Target, a NinX family phage protein: MSKISNLVGNRLDWAVAIAIGEKNPQISFGGGVCVVSHGHTQHRFLPSEEWSHGGPLIERFKVDFSSNHENGYEARCDDGQATGWQSGPTPLIAICRAVVAAKLGETVEMSDGFRDAQEEAKP

Starting binder, a nanobody (VHH): QVQLVESGGGLVQPGGSLRLSCAASGFTFSSRYMSWVRQAPGEGFEWVSSITRGGVIDDGDSAKGRFTTSRDDAKNTLYLQMSNLQPEDTGVYYCATWDYSRPDPLPDSWGQGTQVTVSS

Structure prediction before any mutation:
């Protein structure tokens, strides 16, 4: 189990994919990026790094966010009434953590699915 | 043309340290998500660590507490400082780069690798 406050990068992106209902999201070869599938196509999914991927979460989950005076950003998902503000060093990381917390709670299990994707062959 | 060249590998004793470098050219290094990946003999690939274009580091389980990833955007270079190396860290270490706009799940590019051997 990983605490959401420790999630960044491809692990946070993977957790977001799970939280928003993607079936069986994968981490690409070598653990570089999260990949989601729609039909027969795969797409890189980097909501914690790319605004075009993470920005839509704000409207979908009614995310509140603000800058923290000393330590970056905070966010809270309106639908996650049992969770408080989540912090992050960037707006997108805070937003992503807020969505994950609201949907999955403040810890996430990522051992089996995450590791299996890392073992894909290199060409 | 994107080019990645790893260096700094070698033979070390258990408990030793190495610093790997990845020299990049042919793209805007500062705009890229970068990763270190390794392959032990006879095994699949294992993610070691990643670093975002803003410098946020995500370490794989094997790297936590022992390896430090950094980037120097002025020198177009990615680094992996490895410490307390153990025989299970033996393998070929690759750096890889990713373009956010591409749909392909494979890295856009990776180098030829540098061999790290930990043996007494």
């Amino acid at each position: 189990m990983s605490k959401i406050s420790n999630l960044v990068g491809n692990r946070l992106d993977w957790a977001v994919a799970i939280a928003i209902g993607e079936k069986n999201p994968q981490i690409s070869f070598g653990g570089g990026v999260c990949v989601v599938s729609h039909g027969h196509t795969q797409h890189r999914f980097l909501p914690s790094e790319e605004w075009s991927h993470g920005g839509p979460l704000i409207e979908r989950f009614k995310v509140d966010f603000s800058s923290n005076h000393e330590n970056g950003y905070e966010a809270r998902c309106d639908d996650g009434q049992a969770t408080g503000w989540q912090s992050g060093p960037t707006p997108l990381i805070a937003i992503c953590r807020a969505v994950v917390a609201a949907k999955l709670g403040e810890t996430v299990e990522m051992s089996d699915g995450f590791r299996d994707a890392q073992e894909e062959a290199k060409p | 043309q994107v080019q990645l060249v790893e260096s700094g590998g070698g033979l070390v004793q258990p408990g030793g340290s190495l610093r790997l470098s990845c020299a990049a050219s042919g793209f805007t290094f500062s705009s890229r998500y970068m990763s270190w990946v390794r392959q032990a003999p006879g095994e699949g690939f294992e993610w070691v660590s990643s670093i975002t274009r803003g410098g946020v580091i995500d370490d794989g389980d094997s790297a936590k507490g022992r390896f430090t990833t950094s980037r120097d955007d002025a020198k177009n270079t990615l680094y992996l400082q490895m410490s307390n190396l153990q025989p299970e860290d033996t393998g070929v270490y690759y750096c890889a780069t990713w373009d956010y706009s591409r749909p392909d799940p494979l890295p856009d590019s990776w180098g030829q690798g540098t061999q790290v051997t930990v043996s007494s």

The site centered on the target's glycine-rich turn, F29 to G32, flanked by V8 to R11 on one side and by R44, E49 and E50 on the other. The binder, numbered sequentially here rather than by an antibody scheme, met the turn with CDR1 and its framework, the V8 stretch and the glutamates with CDR2, and R44 with CDR3. All structures and outcomes were computed, and none was confirmed by experiment.

The first variant, S35G, removed a CDR1 side chain that only grazed target G32. It ranked worse than the starting design, and no reliable pose emerged. So faint a contact hardly explained the loss, though glycine may have loosened the binder's own structure.

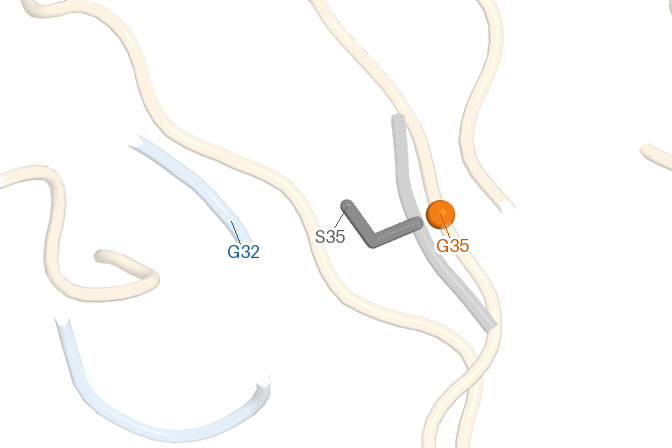
Binder swap S35G overlaid on the earlier pose near target G32, with the old side chain in gray, the new residue in orange and the target in blue. Here and below, any dashes link polar atoms that lie close in one sampled model; a bond that most other predictions lack is treated as absent in the text.

Y33T and I57Y were tried together. In CDR1, Y33 had lain against target G32 and V33 and hydrogen-bonded to the G32 backbone, while I57 in CDR2 had brushed target V8. The pair was predicted to weaken binding and left the pose uncertain. Threonine may have been too short to reach the turn, but neither swap could be blamed alone.

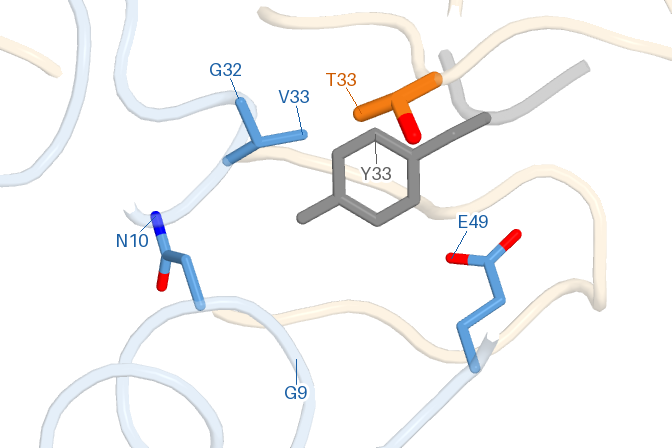
Binder swap Y33T with target G9, N10, G32, V33 and E49.

D99E lengthened a CDR3 residue whose backbone hydrogen-bonded to target R44. This variant ranked worse, with no dependable placement on the target. Since the charge was unchanged, the extra methylene may have disturbed the loop conformation that presented the backbone.

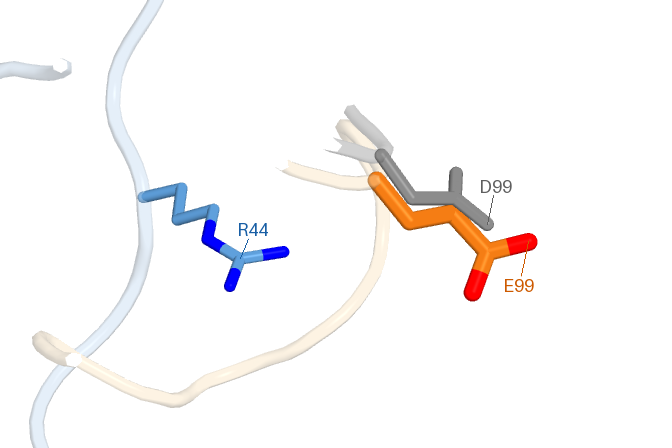
Binder swap D99E beside target R44.

D58R reversed a CDR2 charge. The aspartate had rested on target V8 and G9 and formed a salt bridge with R11. Predicted binding weakened, and the complex could not be modelled with confidence. An attraction to R11 had probably become a repulsion.

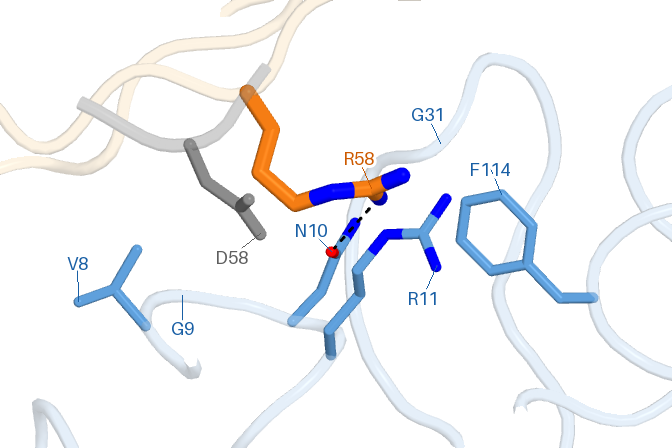
Binder swap D58R among target V8 to R11, G31 and F114.

Y33R replaced the tyrosine at target G32 and V33, and in the same variant V56F enlarged a CDR2 residue touching target V8 and I93. The combination ranked better and became the working design. R33 kept the hydrogen bond to the G32 backbone, lay against target G9 and formed salt bridges with target D13 and E49. F56 retained the valine's partners and also reached target P89 and T90. A long cation plausibly suited the acidic pair, and a broad ring the largely nonpolar patch, but their shares of the gain could not be separated.

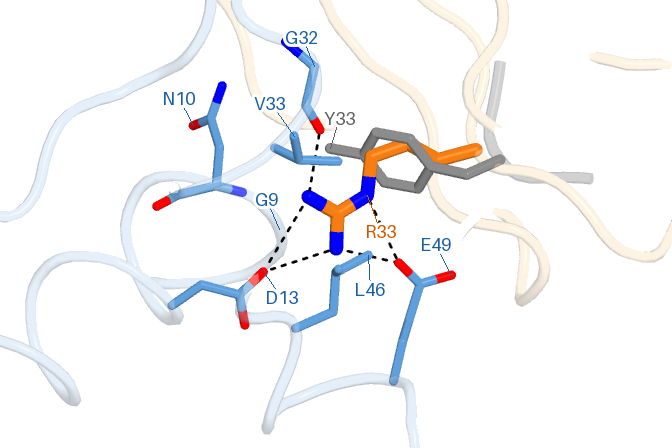
Binder swap Y33R with target G9, D13, G32, E49 and neighboring residues.

In CDR3, Y100L exchanged a tyrosine that touched target L46 and hydrogen-bonded to E49. The ranking hardly moved, and the tyrosine stayed. Leucine sat against both target residues without the hydrogen bond, suggesting that the hydroxyl was dispensable or that small adjustments elsewhere made up for it.

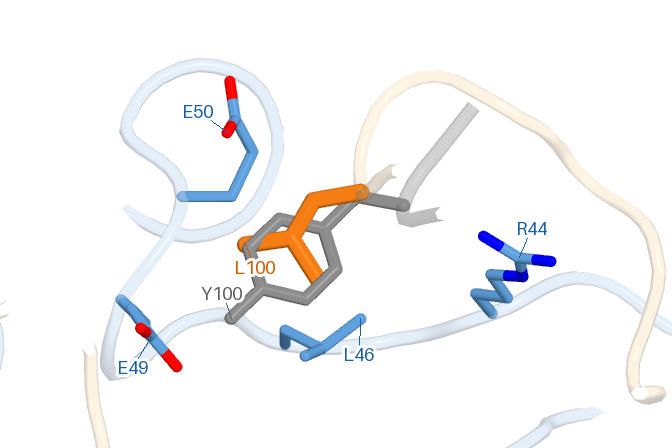
Binder swap Y100L near target R44, L46, E49 and E50.

D99N removed the charge from the residue whose backbone bonded to target R44. Predicted binding was essentially unchanged, and the swap was not kept. Asparagine preserved the backbone bond. Set beside D99E, this suggested that side-chain length mattered more here than charge.

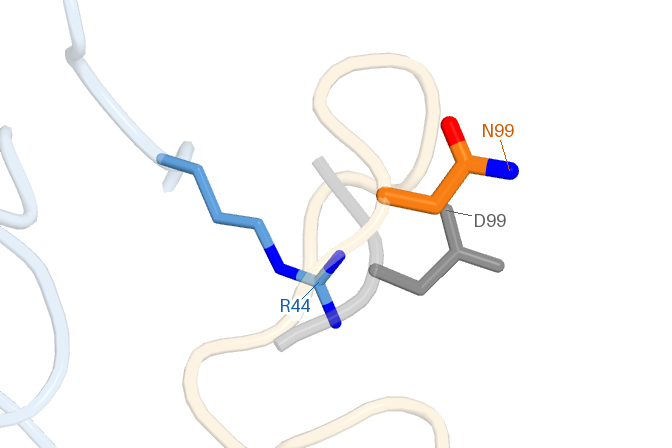
Binder swap D99N beside target R44.

S35D was paired with R102K. S35 had lightly touched target G30 to G32, and R102 in CDR3 had bonded through its backbone to target R44 while holding a like charge nearby. The variant ranked level with the working design, which was retained. D35 remained at the fringe of the turn, and K102 kept the backbone bond without the close approach of charges. Any relief from repulsion was apparently small or offset.

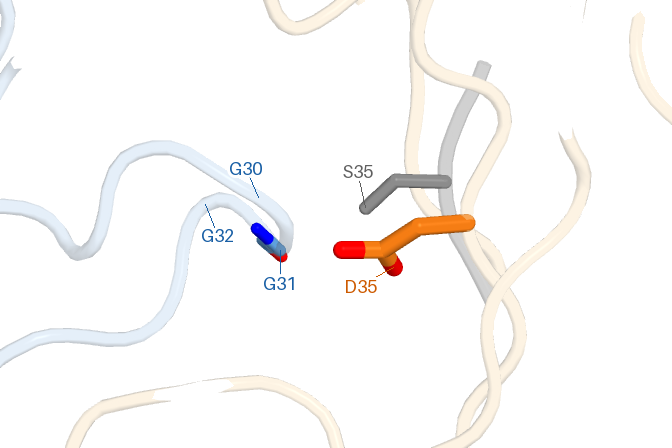
Binder swap S35D facing target G30, G31 and G32.

W98D put a small acid in place of a CDR3 tryptophan that had covered target G30, G32, V33 and R44. It was predicted to strengthen binding and was carried forward alongside R33 and F56. The pose shifted, and D98 formed a salt bridge with target R44, while binder R33 lost its bridge to target D13. Pairing with the arginine may have been worth more than the ring's packing, though removing bulk may also have let the binder settle differently.

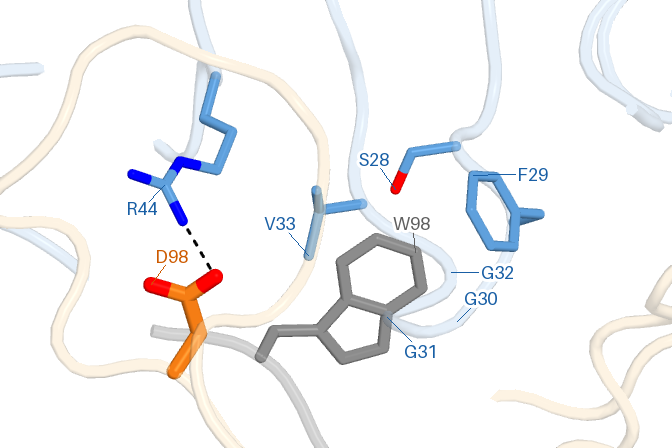
Binder swap W98D with target S28 to V33 and R44.

L106I moved the branch point of a CDR3 side chain. The leucine had leaned on target F29, with its backbone hydrogen-bonded to R44. The variant ranked far worse and yielded no trustworthy pose. Branching next to the backbone may have been awkward in this particular arrangement of the loop.

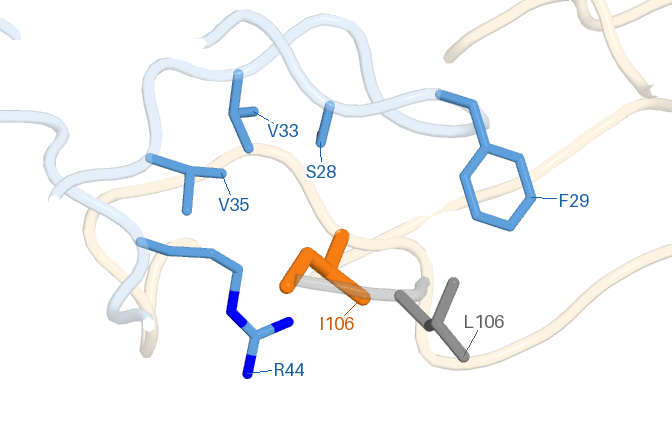
Binder swap L106I overlaid on the earlier pose, near target S28, F29, V33, V35 and R44.

S35R placed a long cation where serine now sat against target G31 and hydrogen-bonded to its backbone. Predicted binding fell sharply, and the binder's position became uncertain. There was probably too little room for arginine so close to the turn.

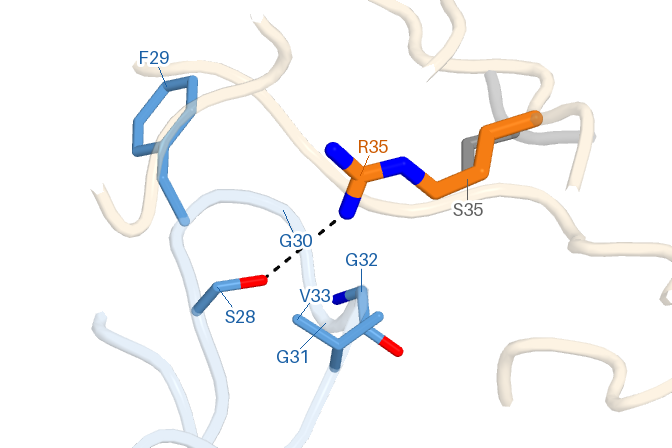
Binder swap S35R facing target S28 to V33.

R102Y and P105D altered CDR3 together. R102 had made its backbone bond to target R44, and P105 had rested on target V35. This pair ranked far below the working design, without a credible pose. Losing the proline's rigidity or the arginine's charge could have reshaped the loop, but the causes could not be told apart.

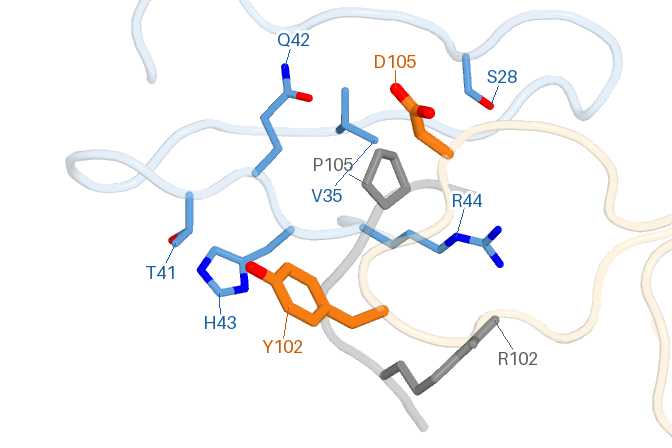
Binder swaps R102Y and P105D near target S28, V35 and T41 to R44.

D58H replaced an aspartate that, in the shifted pose, touched target G9 and N10, bonded to the N10 backbone and lay near the like charge of E49. The swap was predicted to weaken binding greatly, and no reliable complex resulted. As with D58R, a larger side chain lacking the carboxylate seemed ill suited to this stretch of the target.

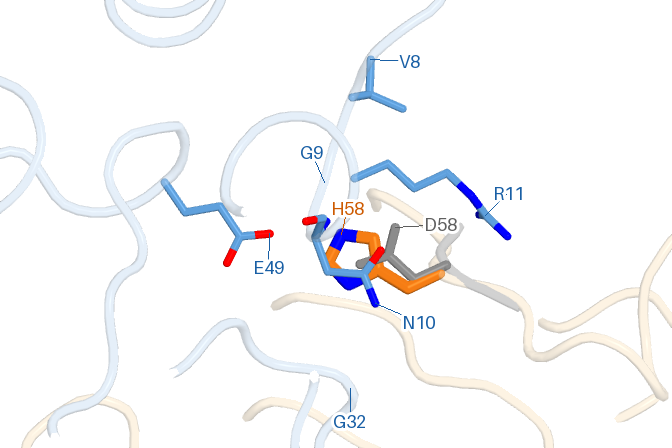
Binder swap D58H among target V8 to R11, G32 and E49.

P107R exchanged a CDR3 proline lying against target G30. It ranked far better and joined the working design. The pose shifted again, and binder R33 regained its salt bridge with target D13 and its contacts with G9 and G32. R107 itself only skimmed target P123, so its own contacts did not explain the gain. Releasing the proline's backbone constraint may have allowed a better overall fit.

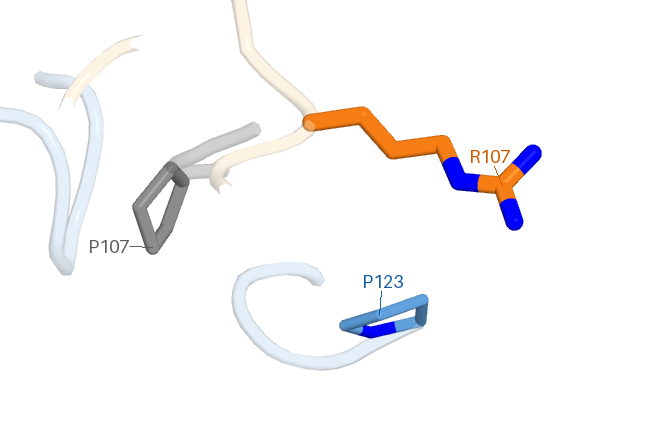
Binder swap P107R near target P123, with the two binder models superimposed.

P105D and L106I then returned as a pair. In the new pose, P105 touched target V35 and R44, and L106 touched target Q26, S28 and V35. Predicted binding stayed about the same, and neither swap was adopted. D105 made no consistent contact, while I106 moved to target Q42 to R44 and bonded through its backbone to R115. Both swaps had appeared in much poorer variants, so their effects seemed to depend on the rest of the loop.

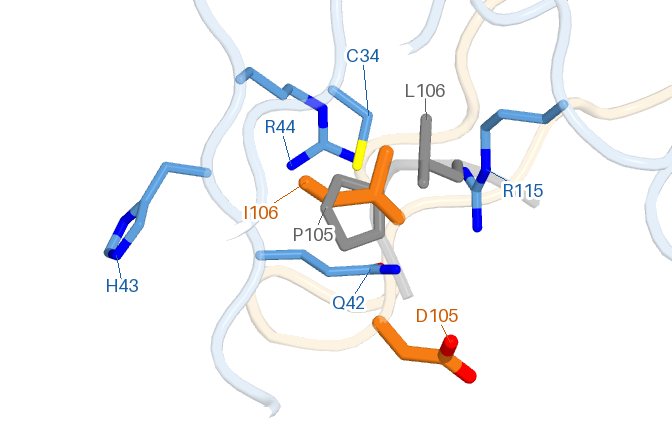
Binder swaps P105D and L106I near target C34, Q42 to R44 and R115, with the two binder models superimposed.

D108E extended a CDR3 aspartate that hydrogen-bonded to target S28 and nestled against G30 and G31, bonding to their backbones. The ranking showed no clear change, so aspartate remained. Glutamate kept the bonds to S28 and G30, lost the one to G31 and approached the like charge of target E120. The extra length appeared tolerable but unhelpful.

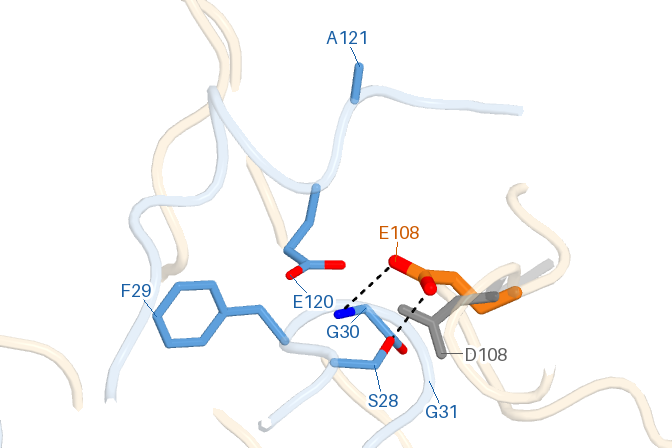
Binder swap D108E with target S28 to G31, E120 and A121.

S35N enlarged the serine, which now touched target G30 and bonded to its backbone. The variant ranked about even and was set aside. Asparagine bonded to both G30 and G31, but binder R33 and D108 lost their bonds to target G32 and G31, respectively. The new bond may simply have been traded for existing ones.

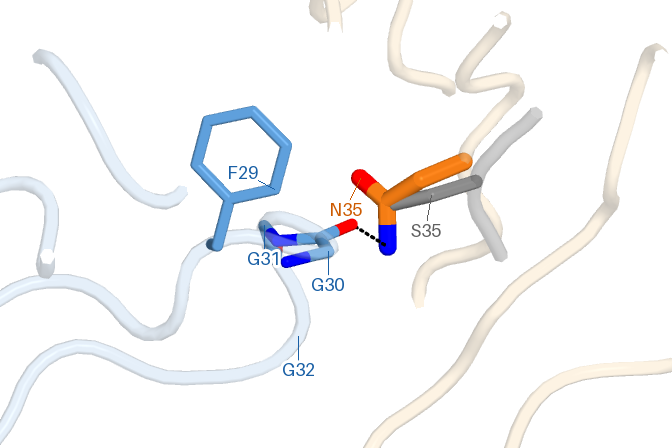
Binder swap S35N facing target F29 to G32.

The best design carried Y33R, V56F, W98D and P107R, and it ranked far better than the start, with a confidently modelled interface.

Final binder: QVQLVESGGGLVQPGGSLRLSCAASGFTFSSRRMSWVRQAPGEGFEWVSSITRGGFIDDGDSAKGRFTTSRDDAKNTLYLQMSNLQPEDTGVYYCATDDYSRPDPLRDSWGQGTQVTVSS

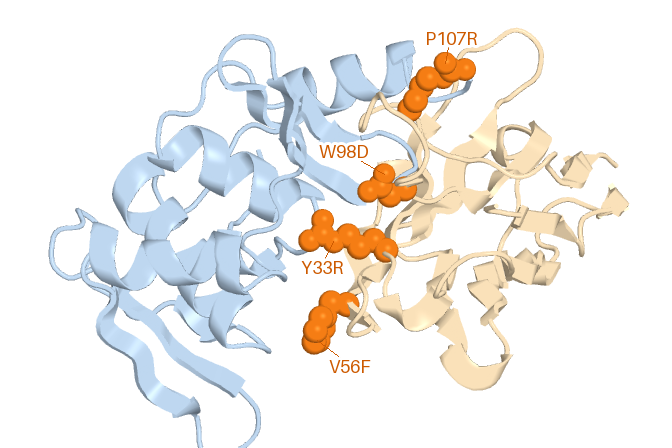
The whole final complex, with the target in pale blue, the binder in pale orange and the changed side chains as orange spheres.

The predictions favored a binder that answered the target's charges: R33 against target D13 and E49, R53 against E49 and E50, D58 against R11, and D98 against R44. The exposed backbone of the target's glycine turn suited hydrogen-bonding partners, namely an acid at binder position 108 and a small polar residue at 35. Nonpolar surfaces were covered by binder F56, on target V8, P89, T90 and I93, and by framework V37, F45, W47 and W110 around target F29, although F56 and R33 were only ever introduced together.

In CDR3, the predictions preferred arginine to proline at 107, apparently through the overall pose, and aspartate or asparagine to glutamate at 99. They argued against glycine or arginine at 35 and against arginine or histidine at 58. Swaps at 102, 105 and 106 brought no predicted gain and, depending on their context, sometimes a large loss.